# Reading substitutions in a minibinder against a DUF385 protein

The target is a DUF385 domain-containing protein from Actinomycetes.

Target sequence: MASQRVVNRIVGVLLRVPGVSIAVGRRLVLLHIVGRKSGKHYDIPVAYTRYDGSLLIGTSFAWGRNLRTGDRIGVVLQGKRRTADVRAISDEAGVVEYYGIIVRDNHAFAKFNNIGFTATGDPDPDHLHQAYAAGARAFLLTLR

Starting binder sequence: MSFEEVFLRALRALYREFGDKDEALYGAQFAFNFMVNYLGMPGPKFEDDDAQYEYVEKALDKAIREQ

Every structure and binding effect described here is a computed prediction, not a measurement.

## 1. V to Y at position 36

The binder's V36, in its second helix, rests against target F61. If we change V to Y at position 36, do we lose affinity?

Prediction: Yes, affinity falls sharply, so the starting design remains the parent, the best design so far. Y36 still meets target F61, but binder N37 loses its backbone hydrogen bond with target A47, and binder K45 its bond to target S60. The larger ring probably pushes these partners apart.

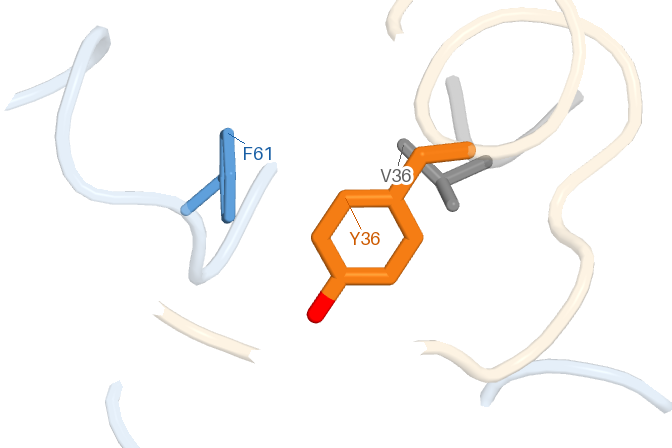
V to Y at position 36 beside target F61, with the old side chain gray, the new one orange and the target blue. Throughout, dashed lines are the polar contacts of just the one model drawn; some don't hold up in repeat predictions, and the text doesn't count them.

## 2. F to H at position 46

Binder loop residue F46 only grazes target A62 and R65. Up, down or flat: how does F to H at position 46 affect binding?

Prediction: Up, and this design becomes the parent. H46 just brushes target A62, while binder D50 gains a hydrogen bond to target S38. The benefit may be indirect, since histidine's own contacts do not explain it.

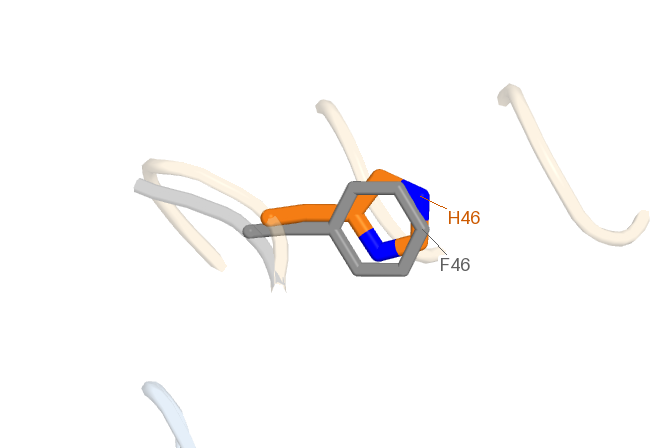
F to H at position 46, with no target residue near enough to be drawn.

## 3. D to L at position 49

In the binder's third helix, D49 lies against target Y42 and hydrogen-bonds to target N66 and the W63 backbone. Could D to L at position 49 give a tighter hold?

Prediction: No, the hold stays similar, and the parent is kept. Leucine nestles among target I33, Y42, I44 and W63. This hydrophobic packing seems to roughly repay the lost hydrogen bonds.

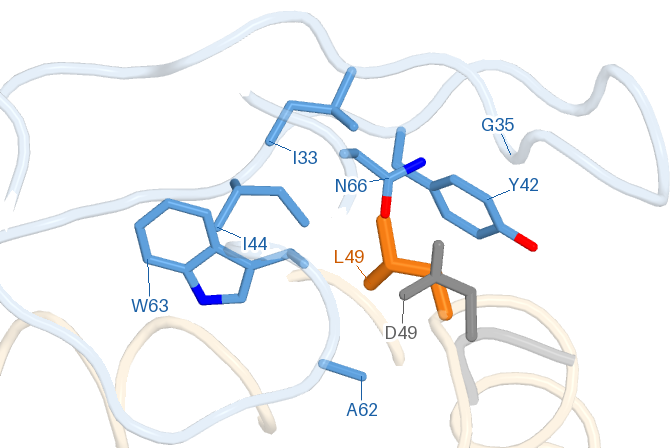
D to L at position 49, among target I33, Y42, I44, W63 and N66.

## 4. Y to K at position 38

The binder's Y38, in the second helix, contacts target R26, L28, V46 and A47. Its backbone hydrogen-bonds to that arginine, and its side chain to the arginine's backbone. Can a design with Y to K at position 38 out-bind the parent?

Prediction: No, it falls far short. Lysine bonds to the backbone of target R26 and R27 but leaves V46. A positive charge probably sits poorly beside arginines and hydrophobic residues.

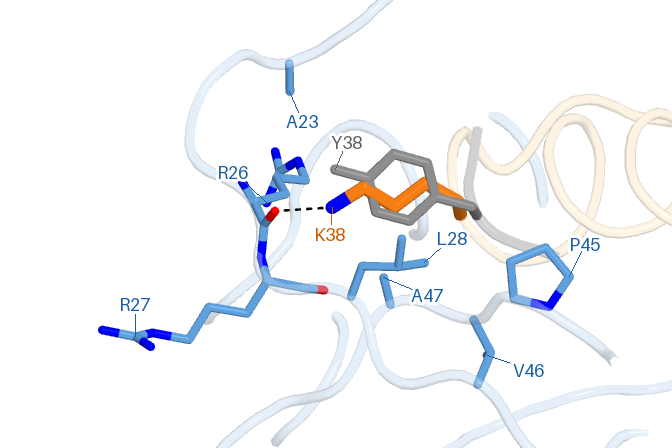
Y to K at position 38, near target R26, R27, L28, V46 and A47.

## 5. K to W at position 45

Binder loop residue K45 hydrogen-bonds to target S60 and leans on F61. With K to W at position 45, would the design bind less well than the parent?

Prediction: Yes, much less well. Tryptophan bonds to the target's S60 backbone but gives up F61, and binder D50 loses its bond to target S38. The rigid ring may not fit where flexible lysine does.

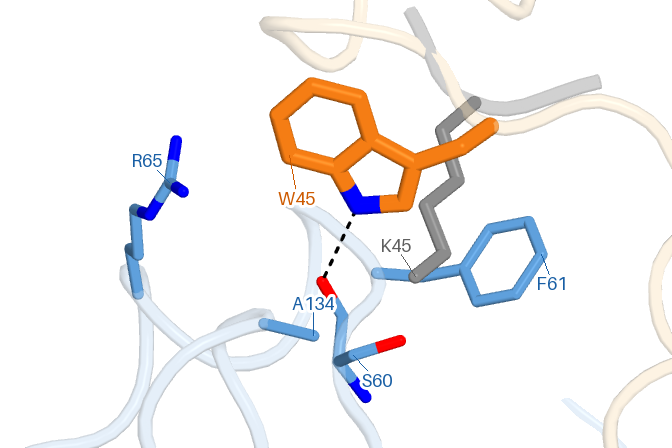
K to W at position 45, with target S60, F61, R65 and A134.

## 6. Y to Q at position 38

The parent still has Y38 against target R26, L28, V46 and A47. If we change Y to Q at position 38, do we lose affinity?

Prediction: Yes, affinity falls. Glutamine bonds to the backbone of target R26 and A47, while binder N37 loses its bonds to target A47 and T59. The polar amide likely covers this patch less well and competes with its neighbor.

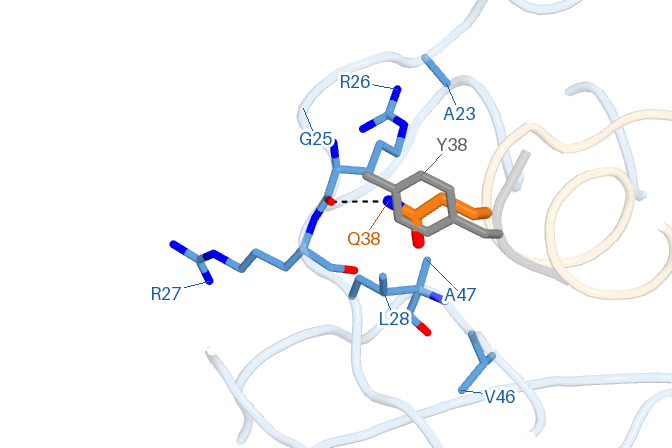
Y to Q at position 38, near target R26, L28, V46 and A47.

## 7. G to F at position 40

G40, in the loop after the binder's second helix, hardly reaches target F112. Up, down or flat: how does G to F at position 40 affect binding?

Prediction: Up, and the substitution joins H46 in the parent. The new ring settles against target A47, A108, F109 and F112. It probably buries a hydrophobic patch that glycine, with no side chain, leaves open.

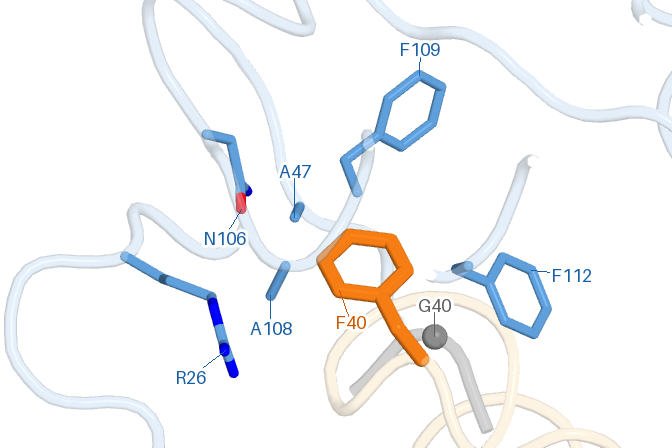
G to F at position 40, among target A47, A108, F109 and F112.

## 8. D to L at position 49

In the new parent, D49 still touches target Y42 and bonds to W63 and N66. Could D to L at position 49 tighten the hold now?

Prediction: No, the hold stays similar, and D49 remains. Leucine again meets target I33, Y42, I44 and W63, suggesting that this site accepts either polar bonds or nonpolar packing.

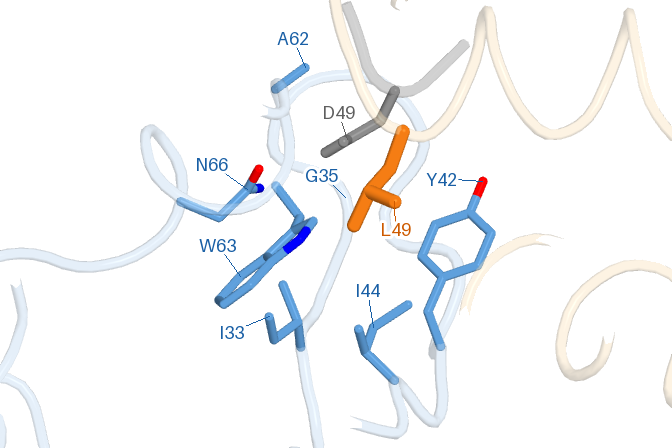
D to L at position 49, with target I33, Y42, I44, W63 and N66.

## 9. L to I at position 14

From the binder's first helix, L14 presses on I10, V13 and L14 of a target helix. Can a design with L to I at position 14 out-bind the parent?

Prediction: No, it falls short. Isoleucine keeps only the contact with target L14. It matches leucine in size but branches closer to the backbone, which likely limits its reach.

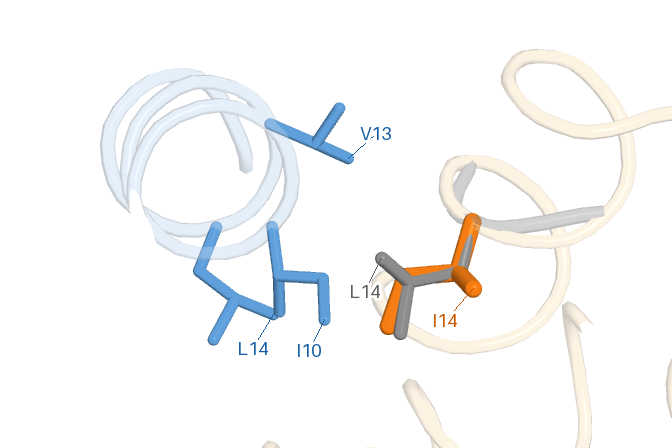
L to I at position 14, facing target I10, V13 and L14.

## 10. Y to D at position 53

Y53, in the binder's third helix, lies along target K40 and Y42. With Y to D at position 53, would the design bind less well than the parent?

Prediction: No, about as well, and the parent stands. Aspartate forms a salt bridge with target K40 and a hydrogen bond to Y42. These may offset losing the ring and contacts elsewhere, including binder D50's bond to target S38.

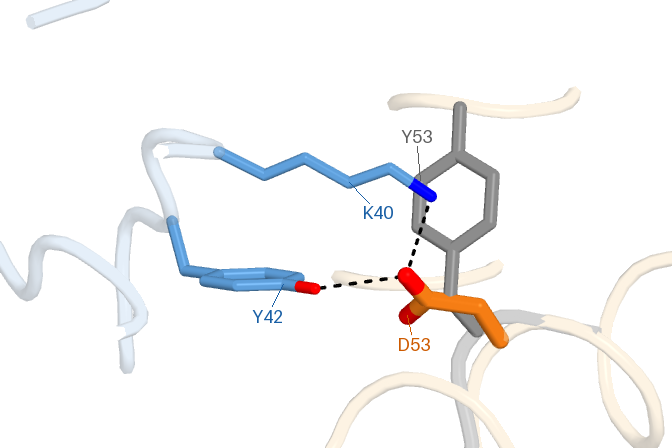
Y to D at position 53, beside target K40 and Y42.

## 11. F to R at position 30

F30, in the binder's second helix, sits among target V7, I10, V11, L30 and P45. If we change F to R at position 30, do we lose affinity?

Prediction: Yes, affinity falls steeply. Arginine makes a salt bridge with target D43 but keeps only I10 of the old partners, and binder A10, L14 and Y26 also lose contacts. A charge pair apparently cannot replace a well-surrounded hydrophobic ring.

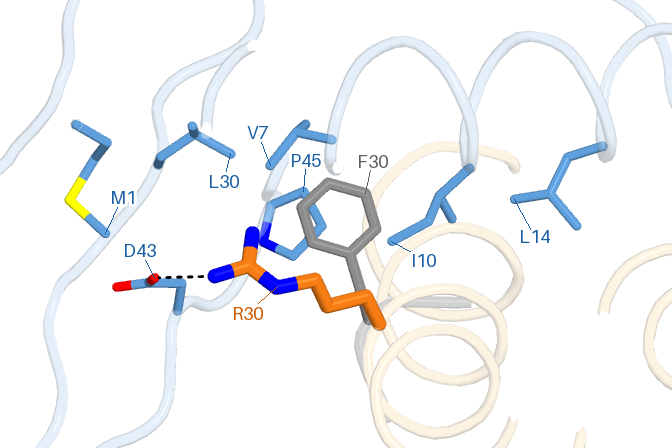
F to R at position 30, among target V7, I10, L30, D43 and P45.

## 12. P to W at position 42

Binder loop residue P42 makes only glancing contact with target F112. Up, down or flat: how does P to W at position 42 affect binding?

Prediction: Down. Tryptophan does lie against target F112, so the contacts do not explain the loss. Proline's restricted backbone may help shape the loop.

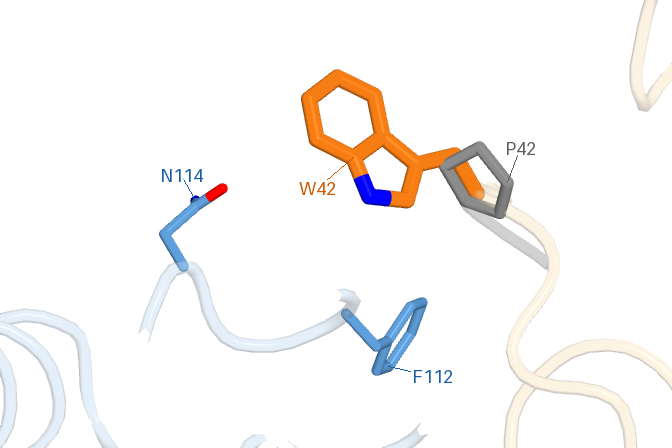
P to W at position 42, near target F112 and N114.

## 13. L to A at position 39

L39, just past the binder's second helix, rests on target V20. Could L to A at position 39 give a tighter hold?

Prediction: Yes, a tighter hold, and this design becomes the parent. Alanine merely skims target S21, I22 and R26, but binder Y38 gains packing with target I22 and a backbone hydrogen bond to R26. The smaller side chain may let its neighbor seat better.

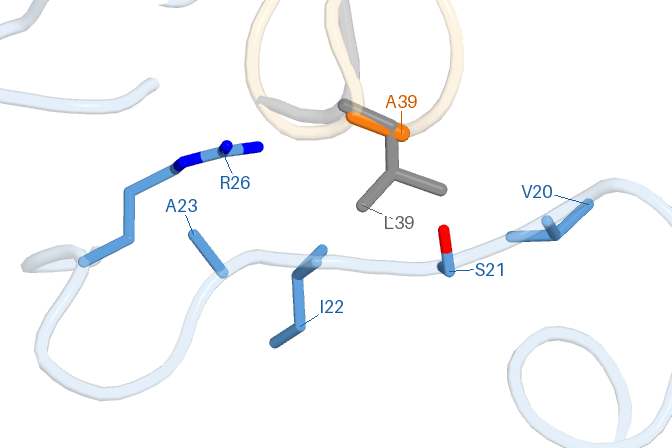
L to A at position 39, beside target V20, S21, I22 and R26.

## 14. Q to N at position 29

Q29, in the binder's second helix, has no lasting contact with the target. Can a design with Q to N at position 29 out-bind the parent?

Prediction: No, it ties, and Q29 stays. Asparagine scarcely reaches target Y42, so probably neither amide contributes much.

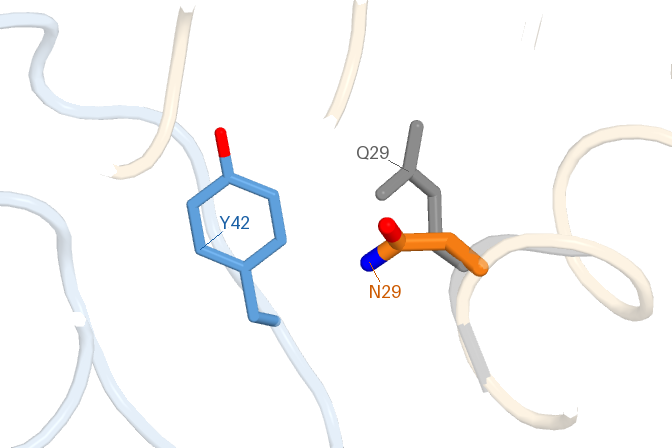
Q to N at position 29, near target Y42.

## 15. Y to V at position 38

Binder Y38 now contacts target I22, R26, L28 and A47, with hydrogen bonds to R26. With Y to V at position 38, would the design bind less well than the parent?

Prediction: No, about as well, and Y38 is kept. Valine retains the backbone bond to target R26 and fits against L28, P45 and V46. Set beside lysine and glutamine, this suggests that hydrophobic character matters more than the ring, although the parent has changed since those designs.

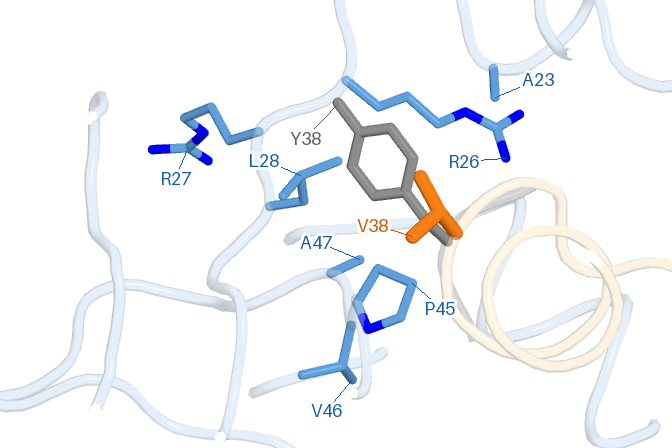
Y to V at position 38, with target R26, L28, P45 and V46.

## 16. F to R at position 32

F32, in the binder's second helix, leans on target F61. If we change F to R at position 32, do we lose affinity?

Prediction: No, affinity is kept, and the parent is unchanged. Arginine only grazes target F61, while binder P42 gains packing with target F112. The ring contact is probably dispensable.

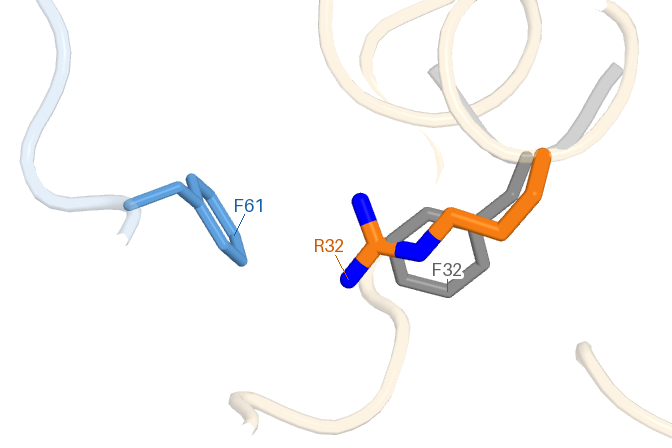
F to R at position 32, beside target F61.

## What the target wants

Design 13 is the best overall and is predicted to bind far better than the start. It carries F to H at position 46, G to F at position 40 and L to A at position 39.

Final binder sequence: MSFEEVFLRALRALYREFGDKDEALYGAQFAFNFMVNYAFMPGPKHEDDDAQYEYVEKALDKAIREQ

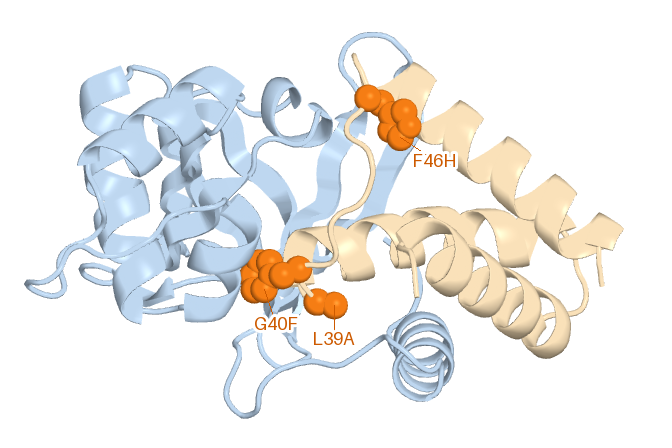
The final complex, with the target pale blue, the binder pale orange and the side chains that differ from the start as orange spheres.

The predictions favor well-fitted hydrophobic side chains on the binder: leucine at 14 and phenylalanine at 30 against the target helix bearing I10, tyrosine or valine at 38 beside target L28, and phenylalanine at 40 on target F109 and F112. They also favor a small residue at 39, proline at 42, lysine at 45, histidine at 46, and an intact backbone bond between binder N37 and target A47. Binder positions 29, 32, 49 and 53 tolerate the substitutions tried.

The predictions argue against large aromatics at binder positions 36, 42 and 45, arginine at 30, lysine or glutamine at 38, and isoleucine at 14.